Editing a minibinder against a Mycolicibacterium DUF732 protein

The target is a DUF732 domain-containing protein from Mycolicibacterium.

Target sequence: MITRRLVQVVSSALVAGAAALGAGLTAAAPAWADVTPQDQQFLDVVKQLEVPVNSDEDAIKIGREVCQSMDAGRVEPVRTVRGLVTGLQNQGLDKGKAANLVRGAVATYCPQYGSLVGR

Starting binder: MSEKEKKKSPIQLLLFKIMWNNIARANRDLSPEEREEKQLEYLKQFYSEEEIEYFLEKMKKEA

This is the structural model for those sequences.
């Protein structure tokens, strides 16, 4: 099974959870889903857009993961934004809602990417 | 399995796929094994090994 092999690679290599925290500092708060003022701001966006989420915690993870995707896609940032919006549409969000969810996440958690998403 | 079926929303799977593919593309000059190391190194910052295995399995089944 390819998934097992991939997991083994992760485990055998540097699972040491060594400060492999790219953002580094954020890991300092992990034990629980602490709702920061940023998180509350993004939750308001999610509620206003009526994006279907399983929980507030899930919504917050989505917002932060949008920024993680932008970081991972920094070589081709426009392509990354397009992929985010298109993928969200494939999940059932209309184009405006998908775009606004991405904009809201970027504005909240990674505003340095704002020019890429129209703010 | 276990405590909960890892109630991962389709949106979370989408975001994982985007991260996975972007890192592979950025490292396409590396061998497949080395690209995978880069992918896993990045994703382990945000996901447990069990979560990564779950996402990869779901990604492969969507093919």
């Amino acid at each position: 099974m390819i998934t097992r092999r991939l997991v083994q690679v992760v485990s055998s290599a540097l699972v040491a959870g060594a400060a492999a925290l790219g953002a580094g500092l954020t890991a300092a708060a992990p034990a629980w889903a602490d709702v920061t003022p940023q998180d509350q701001q993004f939750l308001d966006v999610v509620k206003q857009l009526e994006v279907p989420v399983n929980s507030d915690e899930d919504a917050i993870k989505i917002g932060r993961e949008v920024c993680q995707s932008m970081d991972a896609g920094r070589v081709e940032p426009v392509r990354t934004v397009r992929g985010l919006v298109t993928g969200l549409q494939n999940q059932g969000l209309d184009k405006g809602k998908a775009a606004n969810l991405v904009r809201g996440a970027v504005a909240t958690y990674c505003p340095q990417y704002g020019s890429l998403v129209g703010r | 399995m276990s405590e909960k079926e890892k109630k991962k929303s389709p949106i979370q799977l989408l975001l994982f796929k985007i991260m996975w593919n972007n890192i592979a593309r950025a490292n396409r000059d590396l061998s497949p094994e080395e690209r995978e190391e880069k992918q896993l190194e990045y994703l382990k910052q945000f996901y447990s090994e069990e979560e990564i295995e779950y996402f990869l399995e779901k990604m492969k089944k969507e093919a």

All structures here are computed, and every gain or loss in binding is a prediction that no experiment has checked.

Variant 1 makes Lys7→Leu and Ser9→Leu in the binder's opening loop and ranks far worse than the starting design, our initial reference. Lys7 has no lasting target contact, and Ser9 only grazes target Asn54 and Ile62. With both leucines, the binder cannot be placed reliably, which such sparse contacts do not explain.

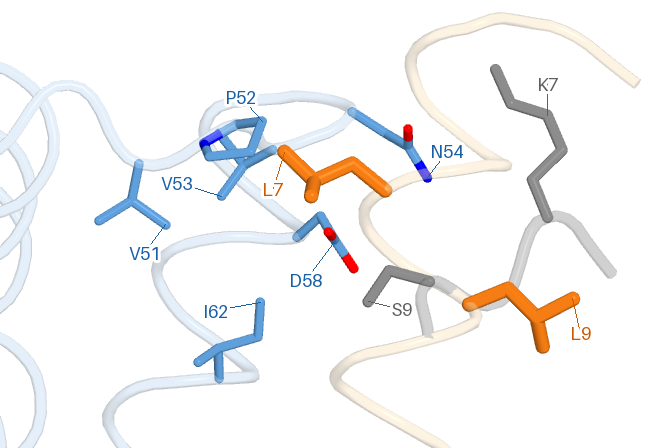
Lys7→Leu and Ser9→Leu laid onto the earlier pose near target Asn54, Asp58 and Ile62, with old side chains gray, new ones orange and target residues blue. Only one of the repeated predictions is pictured each time, with dashes for its possible hydrogen bonds; only those that persist from model to model count as bonds in the text.

Variant 2, Gln12→Pro with Leu15→Val in helix 1, falls far behind in the prediction. In the reference, Leu15 rests against target Ile62, Glu65 and Val66, while Gln12 skims the surface nearby. No dependable pose remains. Proline may disrupt the helix, and valine may be too short to replace leucine.

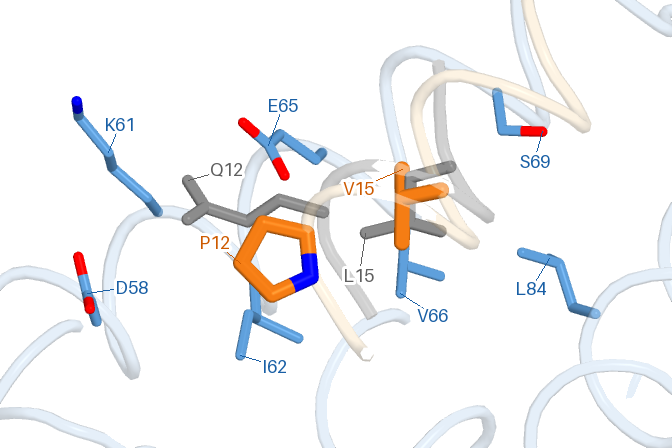
Gln12→Pro and Leu15→Val near target Ile62, Glu65 and Val66.

Variant 3 pairs Ser9→Lys with Ile18→Met and ranks about level, so the reference stays. On helix 1, methionine keeps isoleucine's contact with target Leu84 and adds Gly83. However, the pose shifts, binder Asn22 loses its hydrogen bond to target Thr80, and Lys9 finds no partner. Gains and losses may cancel.

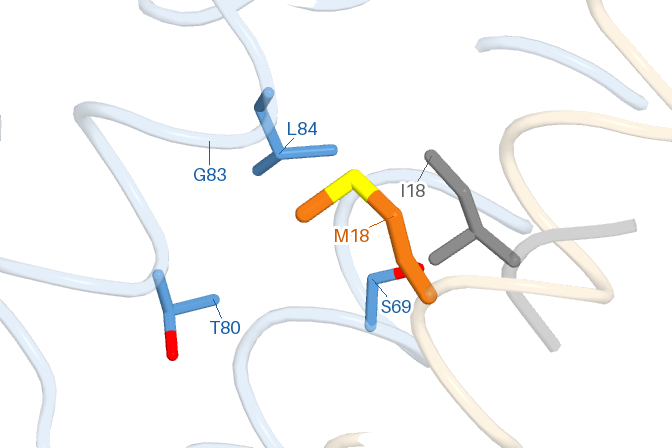
Ile18→Met near target Thr80, Gly83 and Leu84.

Variant 4, Gln12→Ser with Leu14→Met in helix 1, comes out ahead in the prediction and becomes the reference. Where glutamine only brushes the target, serine hydrogen bonds to its Glu65. Methionine covers target Gly87 and Leu88 just as leucine does. A short hydroxyl side chain meeting a carboxylate is a plausible source of the gain, though neither edit is tested alone.

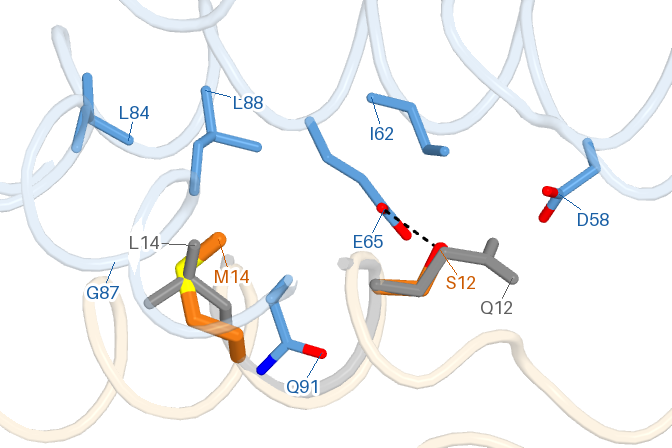
Gln12→Ser and Leu14→Met near target Glu65, Gly87 and Leu88.

Variant 5 makes Pro10→Leu and Met14→Asp in helix 1 and underperforms badly in silico. Pro10 only grazes target Gln91, but Met14 lies on target Gly87 and Leu88, and the variant has no convincing pose. Pressing a charge against that nonpolar patch is probably costly. Removing proline could also alter the start of the helix.

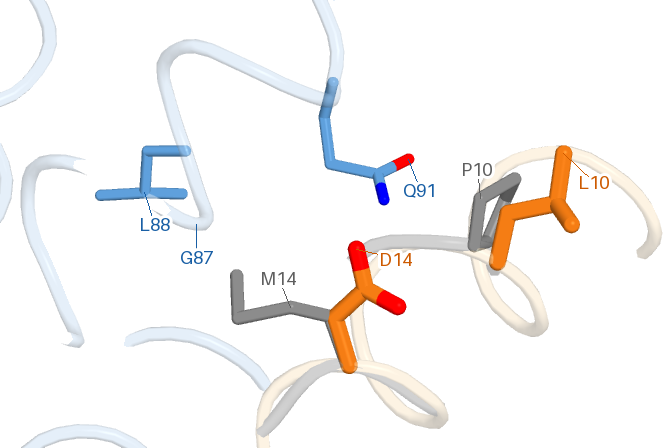
Pro10→Leu and Met14→Asp laid onto the earlier pose near target Gly87, Leu88 and Gln91.

Variant 6, with Lys8→Phe in the opening loop and Leu15→Pro, ranks worse. Phe8 removes a positive charge near target Lys61 but makes no stable contact. The binder shifts, and position 15 leaves target Ile62, Glu65 and Val66 to lie against Ser69, Gly83 and Leu84. Binder Ile11 and Tyr47 also lose their packing against target Gln91 and Glu65, respectively. A proline distorting helix 1 is the likely cause.

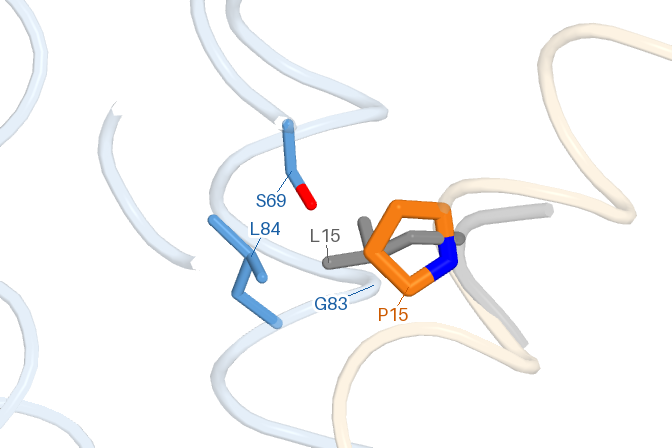
Leu15→Pro near target Ser69, Gly83 and Leu84, with the old binder laid onto the new pose.

Variant 7 makes Glu41→Ser and Phe46→Glu in helix 2 and comes out behind in the prediction. Position 41 stays out of contact, and position 46 touches target Gln68 either way, so the contacts give no clear explanation. Glutamate may offer a poorer packing surface than a ring, or sit uneasily near target Glu65.

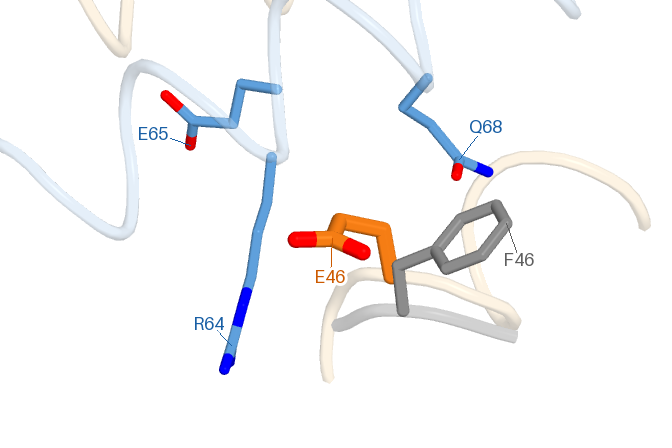
Phe46→Glu near target Arg64, Glu65 and Gln68.

Variant 8 combines Arg25→Lys in helix 1 with Tyr47→Phe in the loop after helix 2, and it underperforms in silico. Lysine preserves both the salt bridge to target Glu76 and the like-charge encounter with target Arg79. Phe47 still leans on target Glu65 but lacks the hydroxyl to hydrogen bond with it. That lost bond is the likelier cause, although lysine may contribute.

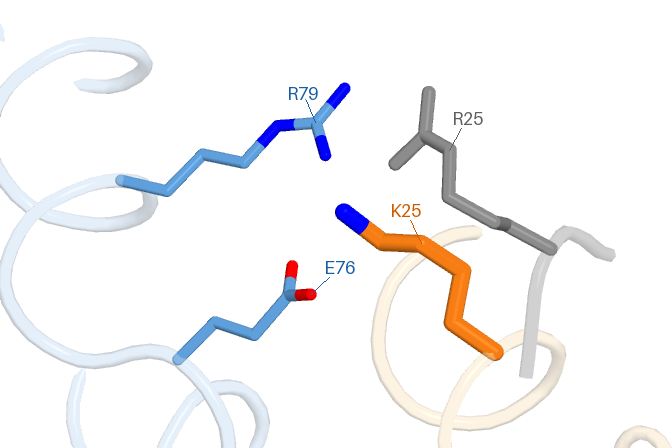
Arg25→Lys near target Glu76 and Arg79.

Variant 9, Lys8→Phe with Arg25→Tyr, ranks better and is the new reference. Phe8 now lies against target Lys61, replacing a like-charge pairing. Tyr25 trades the salt bridge to target Glu76 for a hydrogen bond and packing with that residue, and no longer puts a positive charge beside target Arg79. Both edits plausibly swap repulsion for aromatic contact, and their shares cannot be separated.

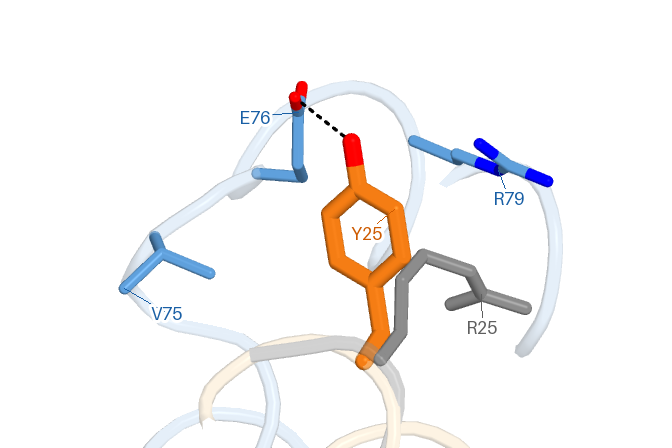
Arg25→Tyr near target Val75, Glu76 and Arg79.

Variant 10 makes Leu13→Phe in helix 1 and Phe46→His, and it outperforms the reference in silico, so both carry forward. Position 13 has no regular target contact, while histidine keeps a ring against target Gln68. Elsewhere, binder Glu51 gains a salt bridge to target Lys61, Glu5 a backbone hydrogen bond to target Asn54, and Tyr42 packing against target Gln68. Phe8 loses its packing, and Leu15 a backbone hydrogen bond to target Ser69. The benefit may therefore be indirect.

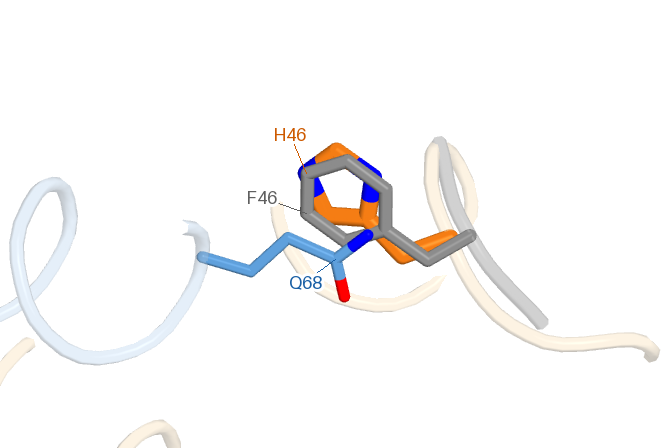
Phe46→His beside target Gln68, with the old binder laid onto the new pose.

Variant 11, Ile11→His in helix 1 with Glu49→Ser in helix 3, ranks far worse. Histidine retains target Ile62 and Gln91 but loses Leu88, and position 49 is off the interface throughout. The contacts just gained by binder Glu5 and Tyr42 also disappear. A polar ring probably fits poorly in this largely aliphatic site.

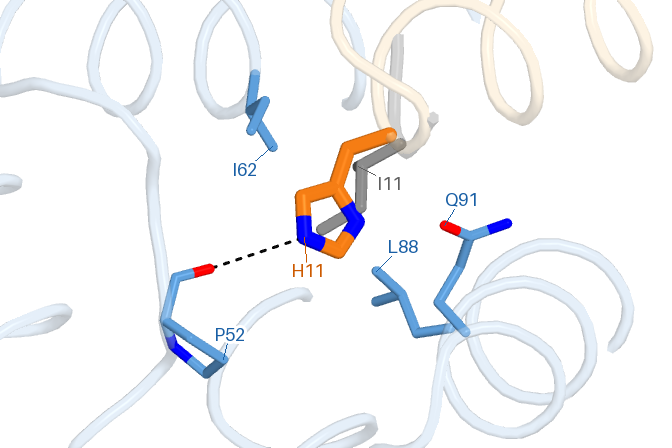
Ile11→His near target Ile62, Leu88 and Gln91.

Variant 12 makes Glu5→Gln in the opening loop and Glu36→Pro in helix 2, ranks essentially unchanged and is not kept. Position 36 has no steady contact before or after. The backbone bond to target Asn54 goes, as does binder Tyr42's packing against target Gln68, suggesting that neither matters much.

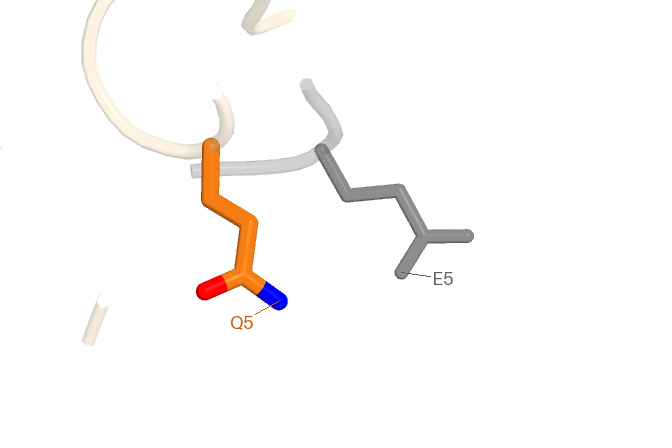
Glu5→Gln, with no target residue close enough to draw.

Variant 13, Ser9→Tyr with Glu51→Asp in helix 3, comes out behind in the prediction. In the current reference, Ser9 hydrogen bonds to target Asp58 and Glu51 pairs with target Lys61. Both links vanish, although binder Leu15 regains its backbone bond to target Ser69. Tyrosine may be too bulky to stand in for serine, and aspartate too short to reach the lysine.

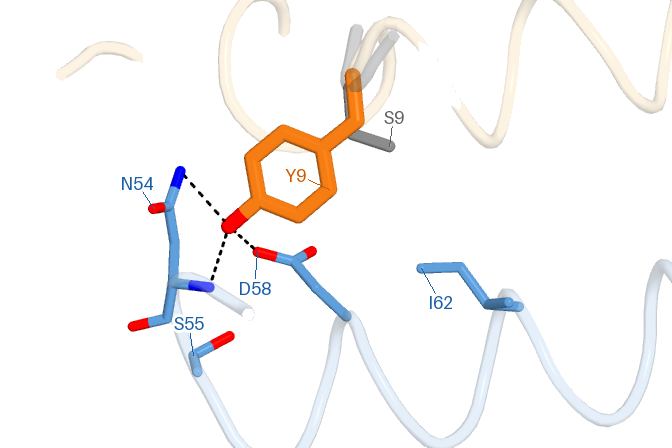
Ser9→Tyr near target Asn54, Asp58 and Ile62.

Variant 14 pairs Ile11→Val with Glu36→His and roughly ties with the reference, which stands. Valine holds target Ile62 and Gln91 but loses Leu88, and His36 stays out of contact. Packing against target Val66, Gln68 and Val75 also thins elsewhere. Since valine and histidine both give up Leu88, variant 11's drop more likely reflects histidine's polarity or shape, or its companion edit.

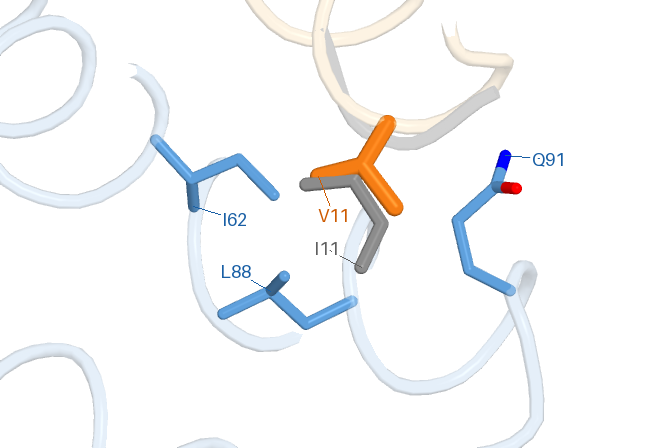
Ile11→Val near target Ile62, Leu88 and Gln91.

Variant 15 makes Leu40→Trp and Lys44→Tyr in helix 2 and underperforms heavily in silico. Neither position holds a target contact before or after. Yet binder Met19 loses target Glu65, Ser69 and Ala72, while Ser12 gains a hydrogen bond to target Asp58 and Tyr25 gains packing against target Arg79. The large rings may disturb how the binder's helices sit, drawing Met19 away.

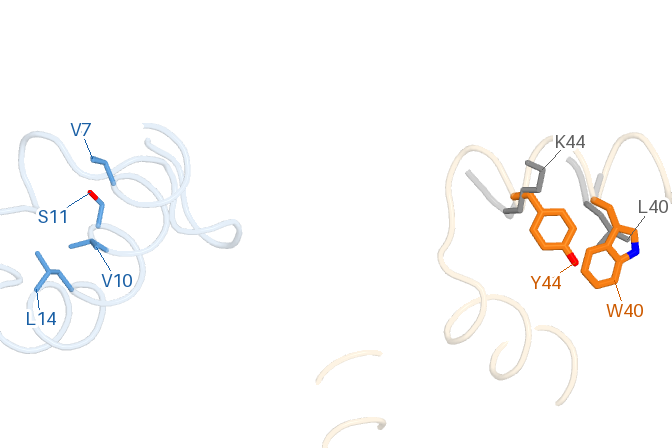
Leu40→Trp and Lys44→Tyr with target Val7, Val10, Ser11 and Leu14.

Variant 16, Leu15→Gln with Lys44→Leu, lands far behind in the prediction. No trustworthy pose emerges. Of the two original residues, only Leu15 engages the target, at Ile62, Glu65 and Val66, so burying a polar amide there is the more probable problem.

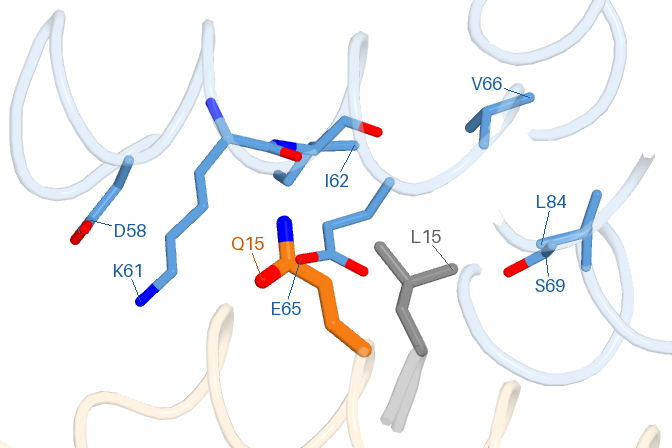
Leu15→Gln near target Ile62, Glu65 and Val66.

Variant 17 makes Asn22→Ala in helix 1 and Tyr54→Phe in helix 3, ranks better and becomes the reference. Alanine keeps target Ala72 and gives up Gly73, while position 54 remains off the interface. Binder Phe8 gains a backbone hydrogen bond to target Asn54, and Tyr47 now also rests against target Lys61. Small, helix-favoring alanine may suit this close approach, though Phe54 could help through the binder's own fold.

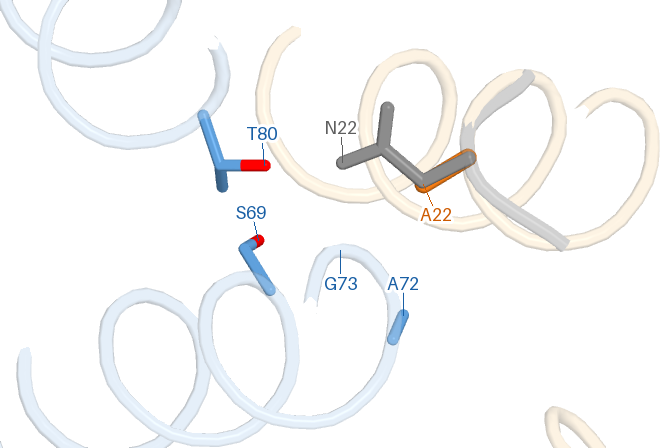
Asn22→Ala near target Ser69, Ala72, Gly73 and Thr80.

Variant 17 is the best design overall and ranks far better than the start, with a confidently predicted interface. It carries Lys8→Phe, Gln12→Ser, Leu13→Phe, Leu14→Met, Asn22→Ala, Arg25→Tyr, Phe46→His and Tyr54→Phe.

Final binder: MSEKEKKFSPISFMLFKIMWNAIAYANRDLSPEEREEKQLEYLKQHYSEEEIEFFLEKMKKEA

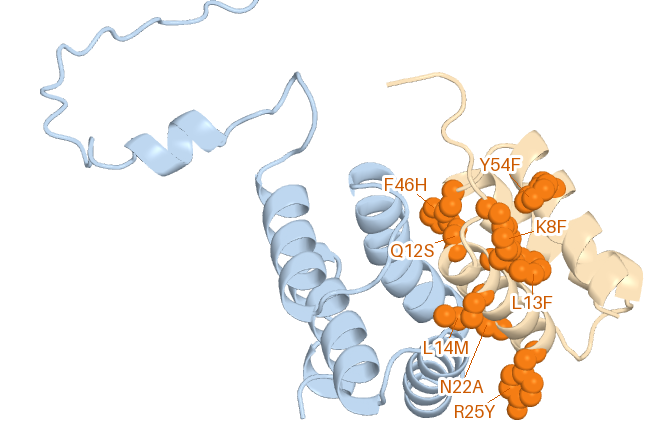
The final complex, with the target pale blue, the binder pale orange and side chains that differ from the start as orange spheres.

The predictions favor a binder with a nonpolar face on helix 1. Its Ile11, Met14, Leu15 and Ile18 cover target Ile62, Val66, Leu84 and Leu88, while its Met19, Ala22 and Ile23 gather around target Ala72. Valine appears tolerated at 11, but every variant that replaces Leu15 ranks lower.

Around that face, the favored designs place hydroxyls against target acids: Ser9 at Asp58, and Ser12 and Tyr47 at Glu65. They also use rings, with Tyr25 against target Val75 and Glu76 and Tyr42 and His46 against target Gln68, plus a glutamate at 51 to reach target Lys61.

Because the edits come in pairs, rules for single positions remain inferences. The predictions argue against proline at binder positions 12 or 15, polar or charged side chains at 11, 14 or 15, glutamate at 46, large aromatics together at 40 and 44, and positive charges beside target Lys61 or Arg79.